A helical minibinder for the ribonuclease P protein component

The starting design is an 81-residue minibinder that lays its second helix across the ribonuclease P protein component of an Anaerolineae bacterium, while its first helix reaches the edges of the site. All structures and binding effects described here are computed, not measured.

Target sequence: MLDRPLRLRRDADFARVRSLGKQWRHPLLTLAYAPNALDHNRYGFVTTRRLGNAVTRNRAKRLMREIIRLAHSRLQTGLDIVLIARQELIEQPFQIIQAAIHSLLSRAHLWVEGIEPK

Starting design: MSKVERLKAELRKVRKRLREVDRKLKKVREALKKSSSEEERRELKRIKKELEKETVNLQFEEIEVEMELDKEEARVAAAAR

Binder Val56, Phe60 and Ile63 rest on a surface formed by the target's strands, including Thr30, Ala32, Val46 and Ile84, and by its helical Phe14 and Arg18. Around them, acidic binder side chains pair with target Arg18, Arg25, Arg49 and Arg50. Every swap below is made in the binder.

1. The first design changes asparagine 57 to glycine and glutamate 62 to asparagine, both on the second helix. Asn57 makes a backbone hydrogen bond to target Arg18, while Glu62 hydrogen-bonds to target Thr48 and pairs with Arg50. Predicted binding is much weaker than at the start, and the binder cannot be placed reliably. Glycine may loosen the helix, and asparagine gives up a complementary charge, but the effects cannot be separated.

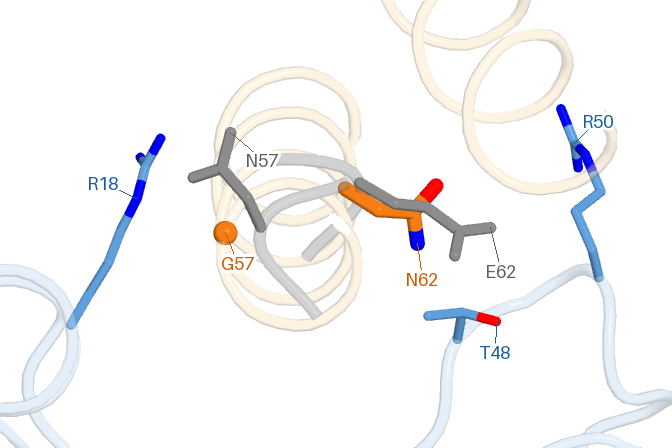
Glutamate 62 to asparagine and asparagine 57 to glycine, with old side chains in gray, new ones in orange, and target Arg18, Thr48 and Arg50 in blue. Only one of the repeated predictions is pictured each time, with dashes for its possible hydrogen bonds; only those that persist from model to model count as bonds in the text.

2. Again from the start, the swaps are threonine 55 to phenylalanine and glutamine 59 to glutamate. Thr55 only grazes target Arg25 and Arg86, and Gln59 hydrogen-bonds to target Thr30. This design is predicted to bind better and becomes the best design so far. Phe55 lies against both arginines, and Glu59 keeps the hydrogen bond while reaching target Ile84, though binder Glu52 loses its salt bridge to Arg25. A flat ring and a negative charge both plausibly suit this arginine-rich patch.

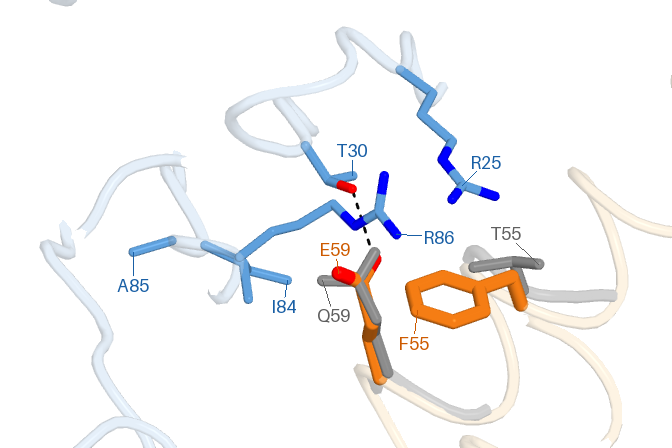
Glutamine 59 to glutamate and threonine 55 to phenylalanine, with target Arg25, Thr30, Ile84 and Arg86.

3. Next come isoleucine 63 to glycine and glutamate 66 to tyrosine. Ile63 nestles among target Phe14, Val46 and Ile84, while Glu66 lies along target Thr48 and Arg49 and hydrogen-bonds to the latter's backbone. The pair is computed to be highly unfavorable, and no dependable binding mode emerges. Emptying a hydrophobic site and removing a well-placed carboxylate could each contribute.

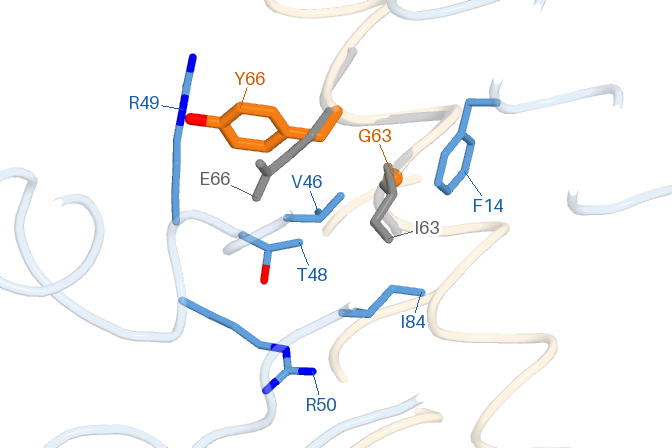
Glutamate 66 to tyrosine and isoleucine 63 to glycine, overlaid on the earlier design's pose, with target Phe14, Val46, Thr48, Arg49 and Ile84.

4. Arginine 15 to glutamate, on the first helix, accompanies glutamate 62 to threonine. Both old residues touch target Arg50, Arg15 as a like charge and Glu62 through a salt bridge. Predicted binding is about the same, so design 2 stands. Glu15 touches Arg50, and Thr62 touches target Thr48 without the former hydrogen bond. Relief of repulsion may offset the lost polar contacts.

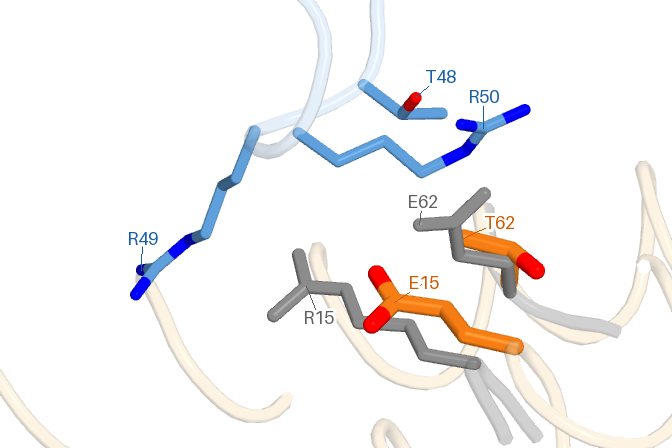
Glutamate 62 to threonine and arginine 15 to glutamate, with target Thr48, Arg49 and Arg50.

5. This design changes leucine 51 to tyrosine and glutamate 59 to alanine. Leu51 has no lasting contact with the target, whereas Glu59 engages target Thr30 and Ile84. It is predicted to bind much worse. Neither new residue holds on to the target. The loss of Glu59's contacts is the readier explanation, although an effect of Tyr51 is not excluded.

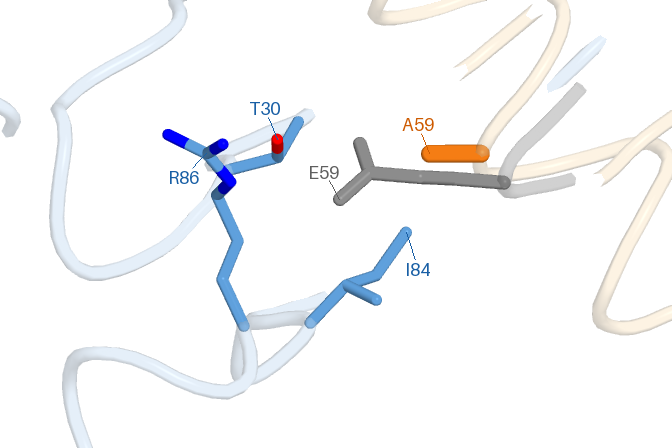
Glutamate 59 to alanine, with target Thr30, Ile84 and Arg86.

6. A single swap, phenylalanine 55 to leucine, replaces the ring that meets target Arg25 and Arg86. It is predicted to impair binding. Leu55 retains only Arg25, although binder Glu59 gains a salt bridge to Arg86. The broad aromatic face probably fits against arginine better than a smaller, branched side chain does.

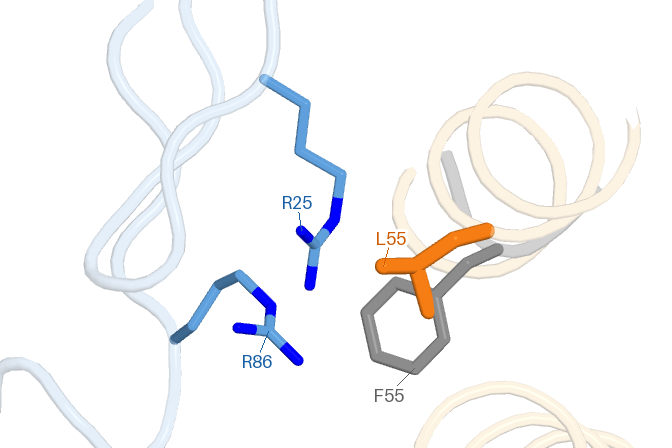
Phenylalanine 55 to leucine, with target Arg25 and Arg86.

7. Phenylalanine 60 to valine alters the residue seated among target Phe14, Arg18, Ala32 and Ile84. Predicted binding is far weaker, and the binder's position becomes uncertain. Valine is probably too short to fill this central site, and it is also less suited to a helix.

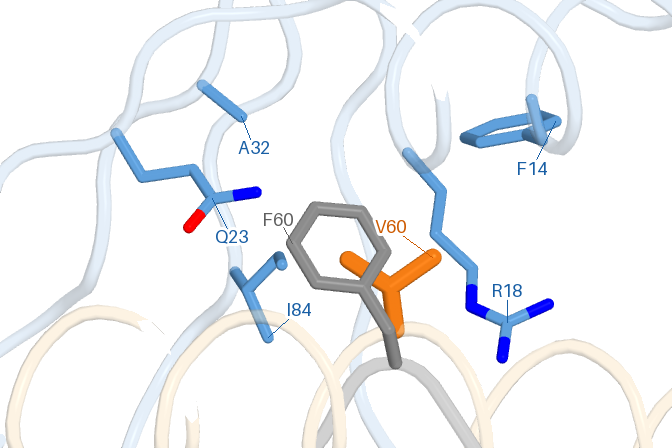
Phenylalanine 60 to valine, with target Phe14, Arg18, Ala32 and Ile84.

8. Arginine 15 to tryptophan replaces the positive side chain lying against target Arg50. The swap is predicted to improve binding over design 2, giving a new best design so far. Trp15 and binder Leu18 both rest on Arg50. Elsewhere, binder Glu52 regains its salt bridge to target Arg25 as Phe55 loses contact with that residue. The indole likely helps by offering the arginine a broad surface without charge repulsion.

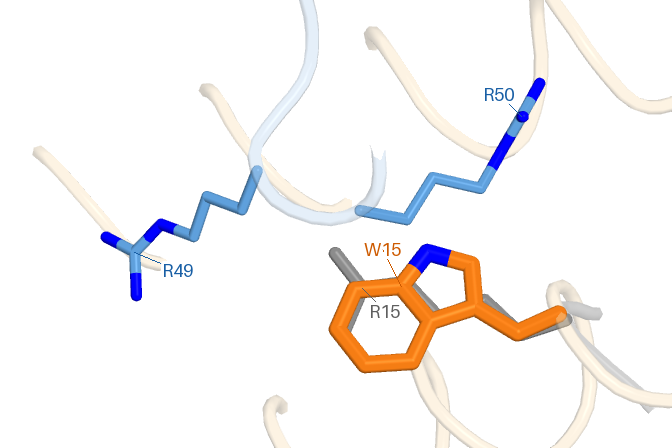
Arginine 15 to tryptophan, with target Arg49 and Arg50.

9. The swaps here are tryptophan 15 to aspartate and glutamate 52 to aspartate, at residues touching target Arg50 and Arg25, respectively. Predicted binding is essentially unchanged, and neither is kept. Asp15 forms a salt bridge with Arg50, which binder Leu18 no longer touches, and Asp52 preserves the bridge to Arg25. Charge pairing may be an alternative to aromatic packing at position 15.

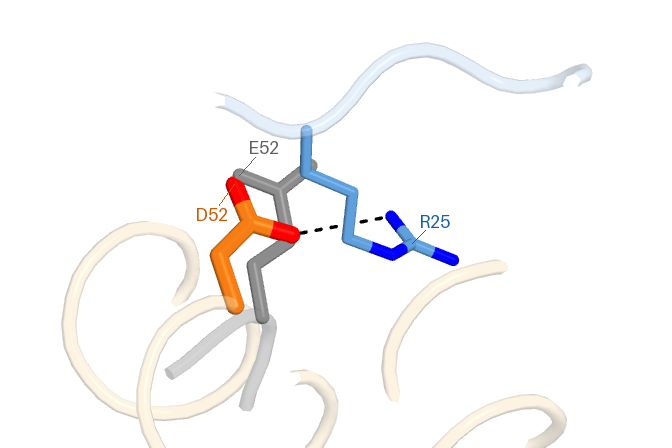
Glutamate 52 to aspartate, with target Arg25.

10. Glutamate 52 to methionine is combined with phenylalanine 60 to tyrosine. Glu52 pairs with target Arg25, and Phe60 now sits against target Arg18, Ala32 and Ile84. The design is predicted to bind far worse. Met52 touches Arg25 without a salt bridge, while Tyr60 meets target Phe14 and Arg18 but leaves Ala32 and Ile84. The hydroxyl may fit poorly on that nonpolar floor, and the lost charge may add to the cost.

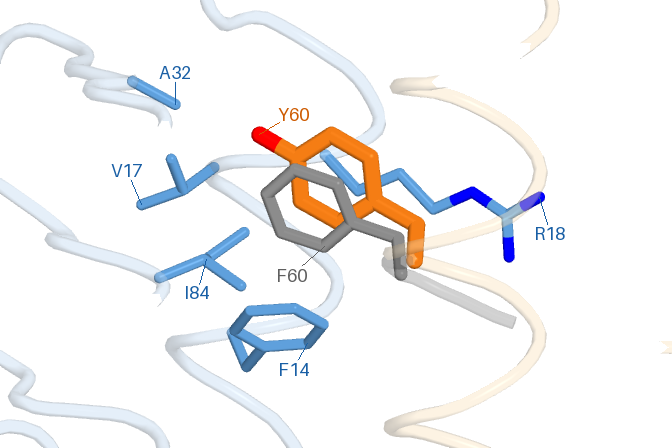
Phenylalanine 60 to tyrosine, with target Phe14, Arg18, Ala32 and Ile84.

11. Glutamate 52 to aspartate and lysine 71 to arginine alter the partners of target Arg25 and Asp11, at opposite ends of the interface. Predicted binding stays level, and design 8 remains in place. Both salt bridges persist, suggesting that these outer positions tolerate a new shape when the charge is conserved.

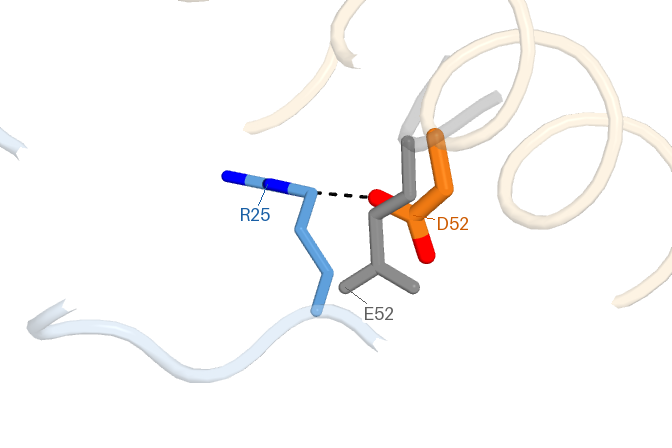
Glutamate 52 to aspartate, beside target Arg25.

12. This design changes glutamate 59 to glycine and phenylalanine 60 to tyrosine. In the best design so far, Glu59 contacts target Thr30 and Ile84 and pairs with Arg86, while Phe60 meets target Arg18, Ala32 and Ile84. The combination is computed to be strongly unfavorable, with no trustworthy placement of the binder. Lost glutamate contacts, a more flexible helix and the added hydroxyl may all play a part.

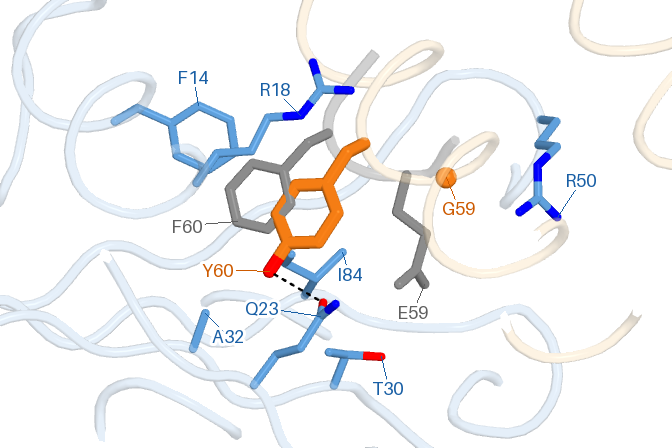
Phenylalanine 60 to tyrosine and glutamate 59 to glycine, with target Phe14, Arg18, Thr30, Ala32 and Ile84.

13. Phenylalanine 55 to leucine and phenylalanine 60 to alanine replace the ring on target Arg86 and the ring on target Arg18, Ala32 and Ile84. Predicted binding is much weaker. Leu55 only brushes the target, Ala60 makes no lasting contact, and binder Glu52 parts from target Arg25. The smaller side chains seem to leave this stretch of helix poorly seated.

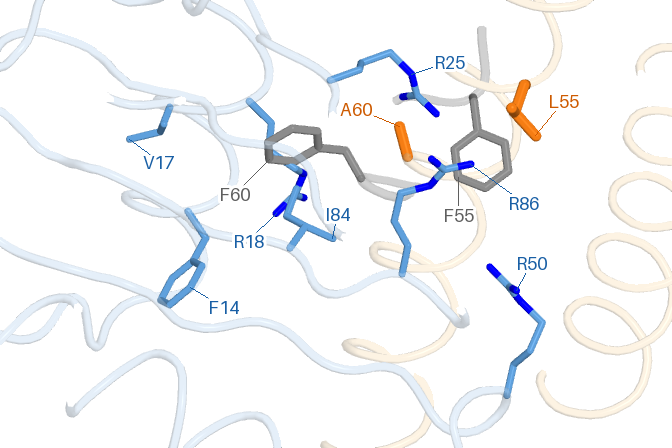
Phenylalanine 60 to alanine and phenylalanine 55 to leucine, with target Phe14, Arg18, Arg25, Ile84 and Arg86.

14. Lysine 53 to arginine is paired with methionine 67 to lysine. Lys53 skims target Gln23 and Arg25, and Met67 lies on target Asp11 and Phe14. The pair is computed to be roughly neutral and is not kept. Arg53 stays at the margin, while Lys67 trades the methionine's packing for a salt bridge to Asp11, perhaps an even exchange.

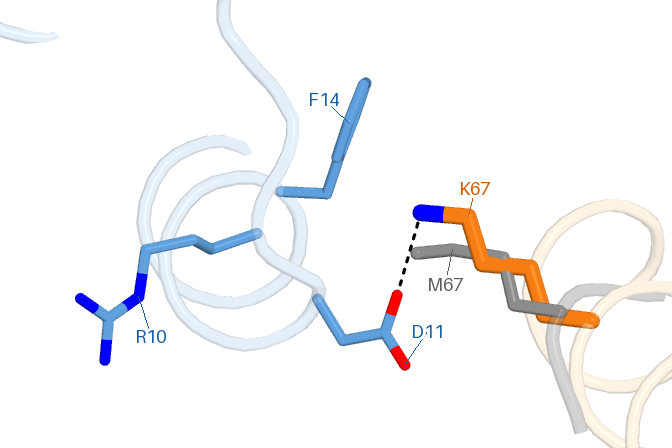
Methionine 67 to lysine, with target Arg10, Asp11 and Phe14.

15. Leucine 69 to tyrosine changes a second-helix residue that leans on target Arg49. The design is predicted to bind about as well as design 8, which is retained. Tyr69 has no persistent target contact, so the leucine's contribution is probably small.

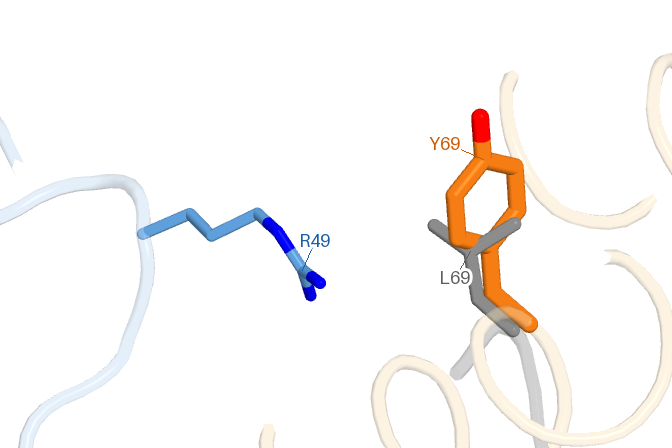
Leucine 69 to tyrosine, with target Arg49.

16. The swaps are leucine 25 to isoleucine, on the first helix, and glutamate 61 to aspartate, on the second. Leu25 has no regular target contact, and Glu61 scarcely meets target Arg18. Predicted binding is stronger, making this the best design so far. Ile25 likewise stays off the target, but Asp61 forms a salt bridge with Arg18. The shorter acid may position its charge better, though a contribution from Ile25 within the binder remains possible.

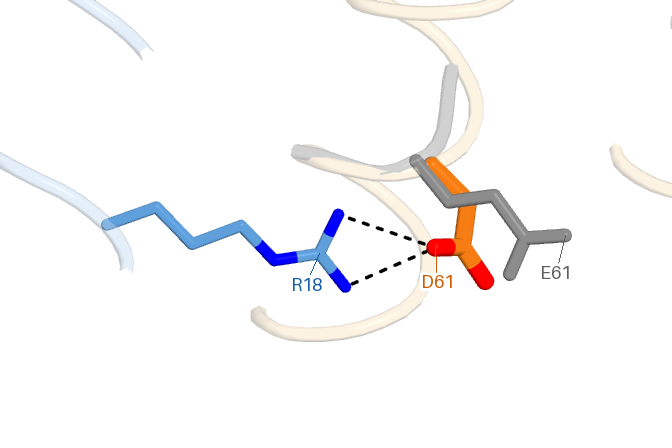
Glutamate 61 to aspartate, with target Arg18.

17. Lysine 26 to arginine and lysine 53 to glutamate change residues that just graze target Glu88 and Arg25, respectively. Predicted binding is comparable to that of design 16, and neither swap is kept. Arg26 forms a salt bridge with Glu88, while Glu53 remains peripheral. The new bridge brings no evident gain, perhaps because water competes for charges at the rim.

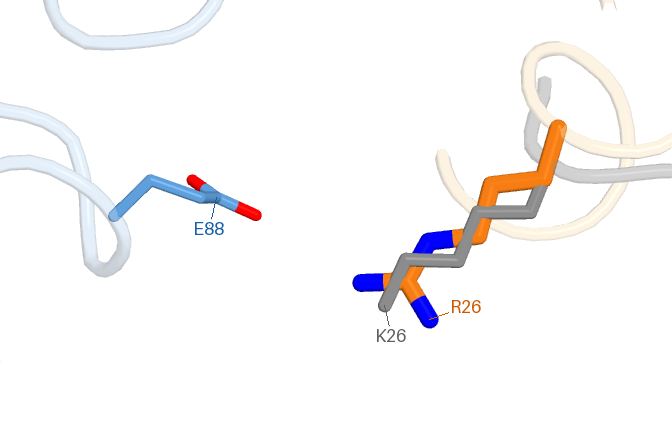
Lysine 26 to arginine, with target Glu88.

18. Glutamate 66 to lysine reverses the charge of the residue that lies along target Thr48 and Arg49 and hydrogen-bonds to the Arg49 backbone. The swap is predicted to impair binding. Lys66 makes no stable contact, and binder Leu69 also leaves Arg49. The likely reason is that lysine cannot accept the backbone hydrogen bond and is repelled by nearby arginines.

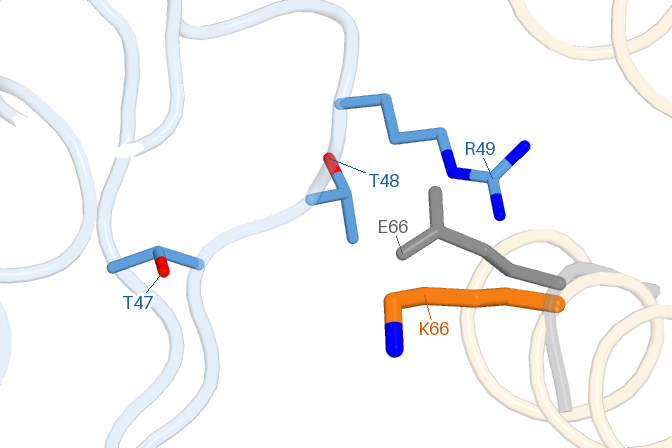
Glutamate 66 to lysine, with target Thr47, Thr48 and Arg49.

The best design overall is design 16, which has a confidently modelled interface and is predicted to bind far better than the start. It carries arginine 15 to tryptophan, leucine 25 to isoleucine, threonine 55 to phenylalanine, glutamine 59 to glutamate and glutamate 61 to aspartate.

Final design: MSKVERLKAELRKVWKRLREVDRKIKKVREALKKSSSEEERRELKRIKKELEKEFVNLEFDEIEVEMELDKEEARVAAAAR

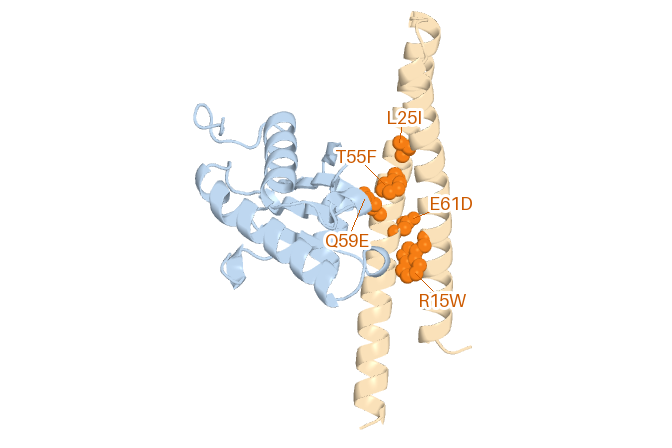
The final complex, with the target in pale blue, the binder in pale orange and the side chains that differ from the start as orange spheres.

For this target, the predictions favor a helix with a nonpolar center and acidic flanks. At the center, they favor binder Phe60 over target Ala32 and Ile84, probably supported by Ile63 over target Val46. At the edges, they favor aromatic rings against target arginines: Phe55 on Arg86 and Trp15 on Arg50, where aspartate may also serve. The favored acids are Glu66 at the backbone of target Arg49 and, on the evidence of paired swaps, Glu59 at target Thr30 and Arg86, Asp61 at target Arg18, and either acid at position 52 facing target Arg25. Binder positions 53, 67, 69 and 71 appear more tolerant. The predictions argue against shrinking either phenylalanine or placing positive charge at positions 15 and 66. Designs with tyrosine at position 60 or glycine in the contacting helix, always tried alongside another swap, are also predicted to bind much worse.